Nanobody variants against a Bowmanella DUF3718 protein

The site on this DUF3718 domain-containing protein from Bowmanella poses a mixed chemical problem. Its strands present hydrophobic side chains, while neighbouring helices and loops carry charges of both signs and exposed backbone. A binder has to cover the oily surface without leaving buried polar groups unpartnered.

Target sequence: MLALKKLTCALVLCSPLYVSAKPLYVPTDDSIGTRLCVSAAMDIPIRFHRLQQHSGLTLSYIAKELRCNGESIGDFAYEAGNTYVAKRLNRHNPKATYTEIKDIAKQKDADKEKIIHVSGS

Starting nanobody: EVQLVESGGGLVQPGGSLTLSCAASGFTFTDYLMAWYRQAPGKKRELVAGILGSGVTNYADSVKGRFTISRDNAKNSVYLQMNSLRAEDTAVYYCAAAPSSRRGGSGGFPYWGQGTLVTVSS

Every structure and binding effect here is inferred by computation, and none is measured. Residues are numbered sequentially along each chain. Each candidate is built on and compared with the template, the best design so far.

The first candidate combines S54L in CDR2 with G108V in CDR3 and is predicted to bind far less readily. In the template, binder S54 hydrogen-bonds to target E113, and binder G108 grazes target P27. Leucine cannot make that bond, and valine may restrict the loop, but the candidate has no reliable pose and neither swap can be singled out.

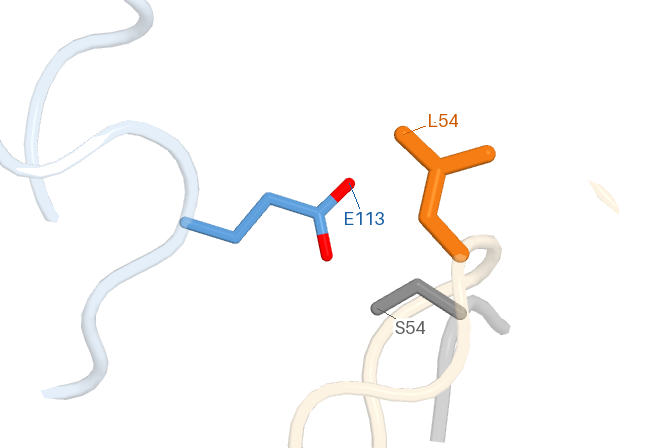
S54L beside target E113, with the old side chain gray, the new one orange and the target residue blue. Only one of the repeated predictions is pictured each time, with dashes for its possible hydrogen bonds; the text counts only contacts that most of the models share.

After L52Y in CDR2, the modelled interface is plausibly far less stable. The leucine rests against target L24, E113 and I115, whereas the tyrosine variant cannot be placed with confidence. A larger, rigid ring with a polar tip may fit poorly on this mostly hydrophobic patch.

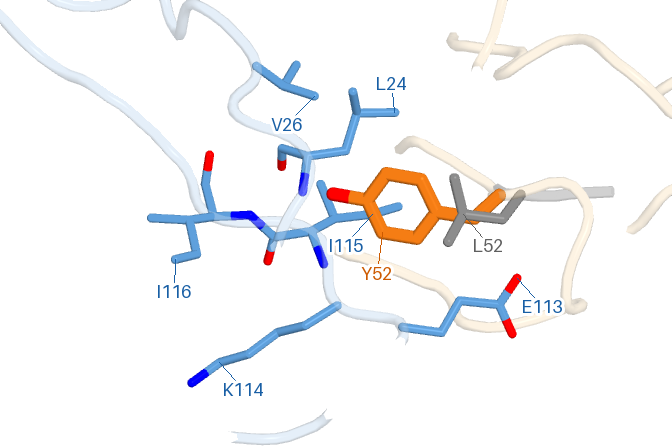
L52Y laid onto the template's pose, among target L24, V26, E113 and I115.

For R103N in CDR3, the predicted call is better. The arginine only brushes target M42, while the asparagine's backbone hydrogen-bonds to target R47. Removing a positive charge near that target arginine may let the loop settle. This candidate becomes the template.

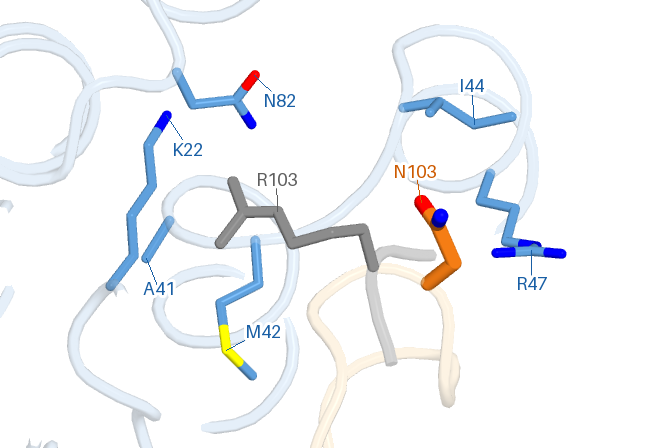
R103N with target M42, I44 and R47.

Computed against that template, R102S with S106G is about flat for binding. Binder R102 lies against target K22 and M42, despite the lysine's like charge, and hydrogen-bonds to the target backbone at P23, A41 and A80. Serine keeps just a light touch on M42. Binder G106 retains the backbone bond to target R35 and adds one to D43, so a gain may offset a loss. The pair is not kept.

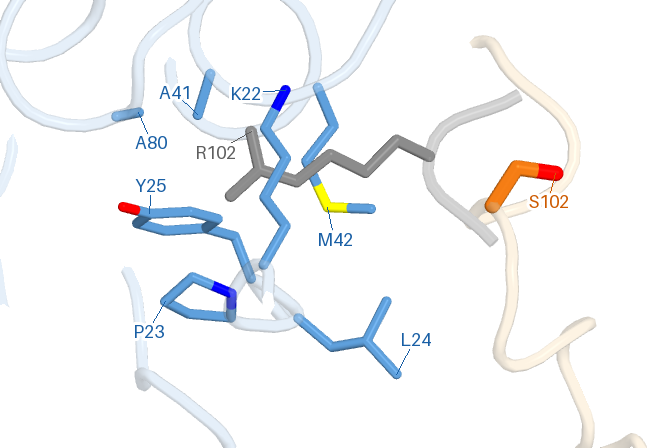
R102S among target K22, P23, A41, M42 and A80.

With G107F, the binder is expected to engage the target far less readily. The glycine sits lightly against target P27, R35, V38, S39 and D43, but phenylalanine merely skims R47. Binder R102 loses its bond to target P23, binder S106 its bond to target R35, and binder F109 its packing against target P27. The ring probably lacks room and displaces CDR3.

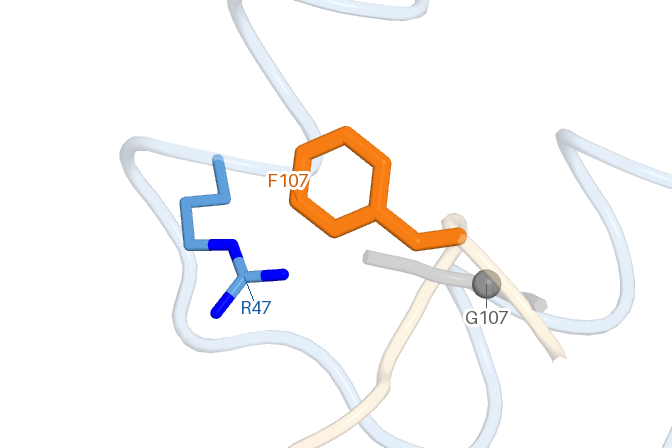
G107F near target R47, with the old binder laid onto the new pose.

The computed interface after S101N is plausibly less stable. Serine makes marginal contact with target L24, and asparagine finds no consistent partner. So small a change in contacts does not explain the result.

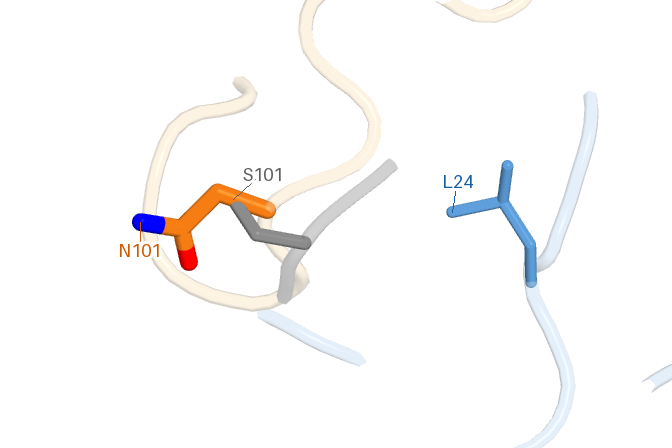
S101N beside target L24.

For G104S with S106G, the prediction is better. Binder S104 lightly touches target D43 as well as R47, and binder G106 again bonds through its backbone to target D43 in addition to R35. Binder N103 gains a hydrogen bond to target R47, though binder R102 loses its bond to target A41. Relocating the glycine may let the loop bend more comfortably, but neither swap is tested alone. Both enter the template.

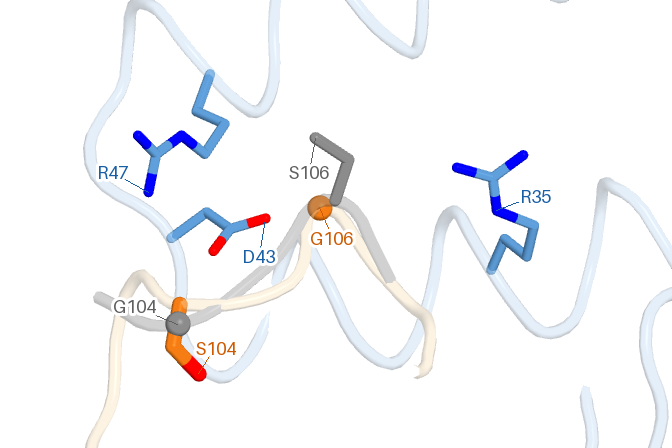
G104S and S106G with target R35, D43 and R47.

Against the updated template, S104R with G107E computes as negative for binding. The arginine only grazes target D43, and glutamate gives up the glycine's light contacts without forming steady ones. Binder N103 loses its hold on target M42 and I44. Framework gains, including a salt bridge from binder R45 to target D30, apparently cannot make up for the disturbed loop.

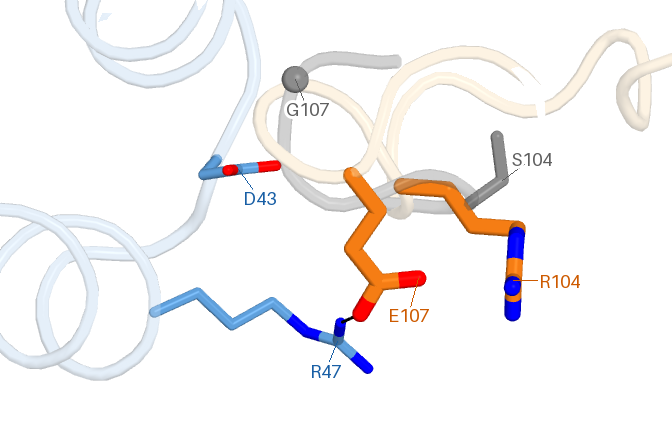
S104R and G107E near target D43 and R47, with the old binder laid onto the new pose.

Carrying G107P, the binder is predicted to bind less readily. Proline packs against target R35, V38 and S39, which glycine only skims, yet binder N103 again loses its bonds to the backbone of target M42 and I44. The added packing seems to cost a loop shape that glycine permits.

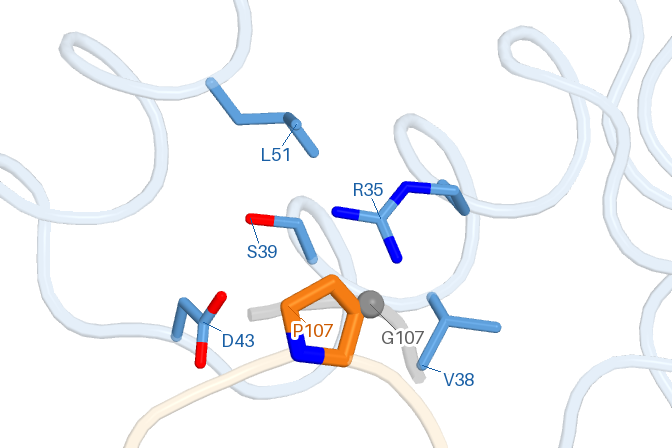
G107P against target R35, V38 and S39.

After R102I, the predicted interface is plausibly far less stable, and no trustworthy pose emerges. Isoleucine cannot reproduce the arginine's hydrogen bonds to the backbone of target P23 and A80. Serine also loses them but is tolerated alongside S106G, so the branched, hydrophobic shape may add a penalty, or S106G may have masked the earlier loss.

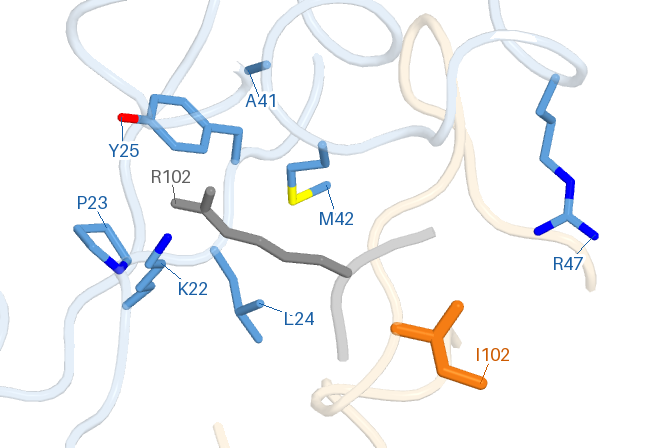
R102I laid onto the template's pose, near target K22, P23, A41 and M42.

For R102S with N103R, the computed call is far worse. Serine again gives up the arginine's backbone partners. Binder N103 hydrogen-bonds to target M42, I44 and R47, whereas arginine there only brushes M42 and D43. The result agrees with the earlier preference for asparagine, although each swap's share is unknown.

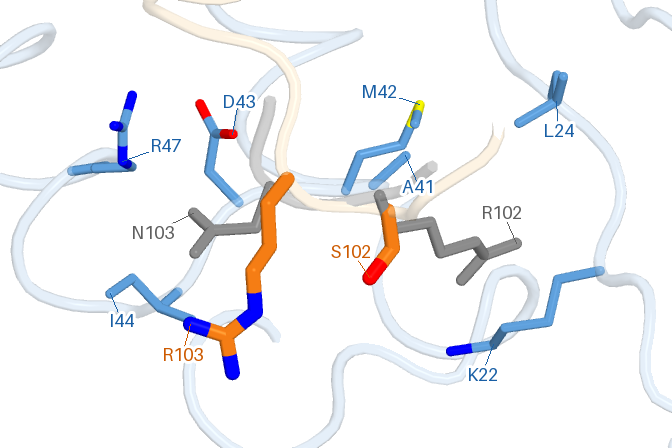
R102S and N103R among target K22, M42, D43, I44 and R47.

Modelled against the template, V56N with G106R is negative for binding. In CDR2, asparagine replaces valine's light contacts on target E113, K114 and I115 with a hydrogen bond to the E113 backbone. In CDR3, arginine keeps the backbone bond to target R35 but loses the one to D43. Lost flexibility or repulsion from target R35 could be responsible, but V56N may also contribute.

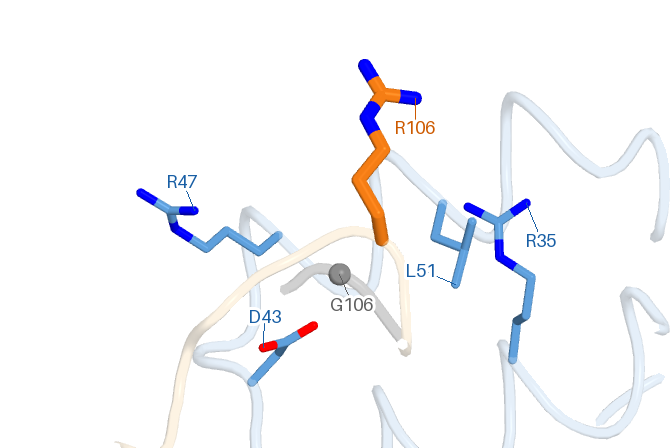
G106R with target R35, D43, R47 and L51.

With N58S in CDR2, the binder is expected to bind more readily. Both side chains lie against target I115 and H117, but serine hydrogen-bonds to H117 where asparagine bonds to the I115 backbone. Binder R45 also gains packing and a salt bridge with target D30. The shorter side chain may seat this face of the nanobody better, and the swap joins the template.

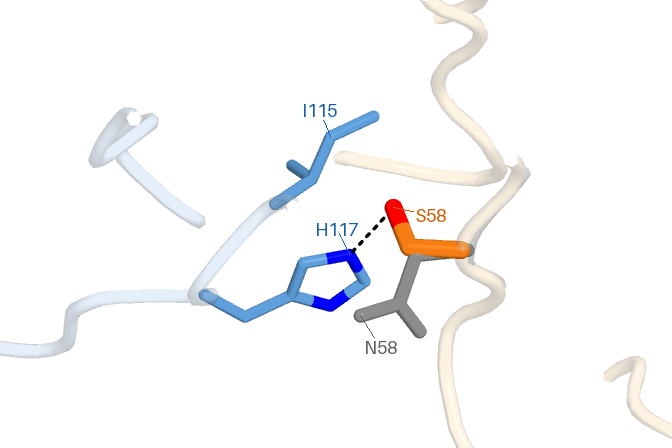
N58S beside target I115 and H117.

The modelled interface after Y59R is plausibly as stable as before. Tyrosine and arginine both make only glancing contact with target H117, which suggests a peripheral position. The template keeps its tyrosine.

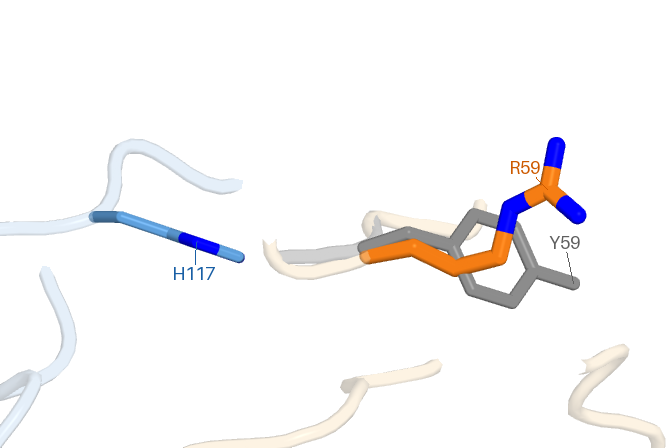
Y59R beside target H117.

For V56K with N103I, the predicted call is worse. Lysine trades valine's packing against target E113 for a bond to its backbone. Isoleucine loses the asparagine's hydrogen bonds to target M42, I44 and R47, making only faint contacts around Y25, V26, V38, M42 and D43. Binder R102 also lets go of target K22 and P23. Disruption of CDR3 is a likely cause, though the swaps are not separated, and neither is kept.

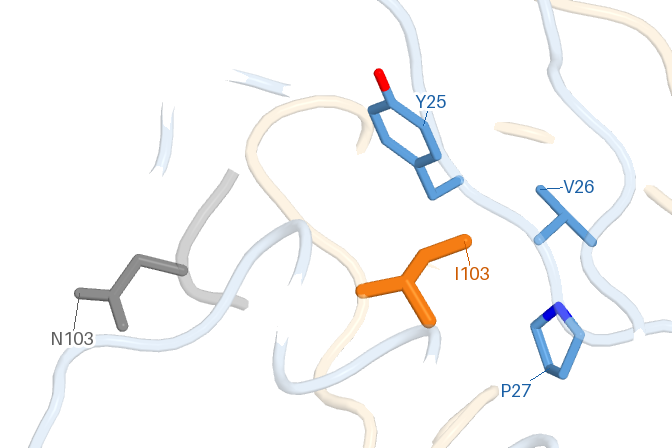
N103I near target Y25, V26 and P27, with the old binder laid onto the new pose.

The best design overall carries N58S, R103N, G104S and S106G. It is predicted to bind far better than the start, with a confidently modelled interface.

Its sequence: EVQLVESGGGLVQPGGSLTLSCAASGFTFTDYLMAWYRQAPGKKRELVAGILGSGVTSYADSVKGRFTISRDNAKNSVYLQMNSLRAEDTAVYYCAAAPSSRNSGGGGFPYWGQGTLVTVSS

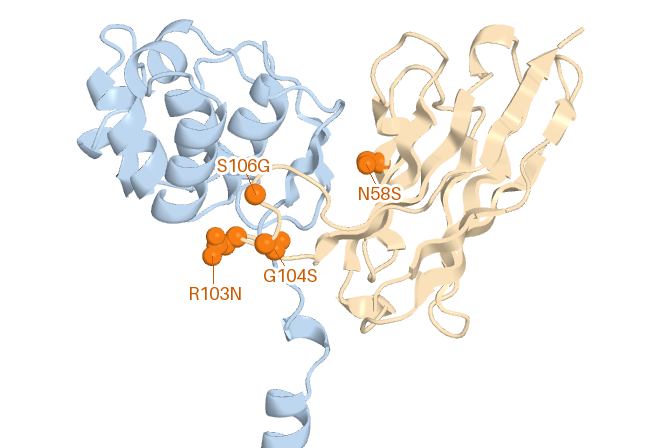
The whole final complex, with the target pale blue, the binder pale orange and side chains that differ from the start as orange spheres.

The predictions favor a binder that covers the target's strands with hydrophobic side chains and meets its exposed backbone with hydrogen bonds. Binder L33, L52 and F109 together cover target V26, P27 and I115. In the framework, which these swaps leave untested, Y37 and L47 bond to the backbone of target P27 and T28, and R45 pairs with target D30. In CDR2, small polar side chains appear to suit positions 54 and 58, where serines bond to target E113 and H117.

In CDR3, the predictions favor arginine at 102 to reach the target backbone, asparagine at 103 to bond around target M42, I44 and R47, serine at 104 paired with glycine at 106, and glycine at 107. They disfavor tyrosine at binder position 52, asparagine at 101, isoleucine at 102, arginine at 103, and bulky, charged or rigid replacements at 107. New contacts are not expected to help when they cost the hydrogen bonds around binder R102 and N103.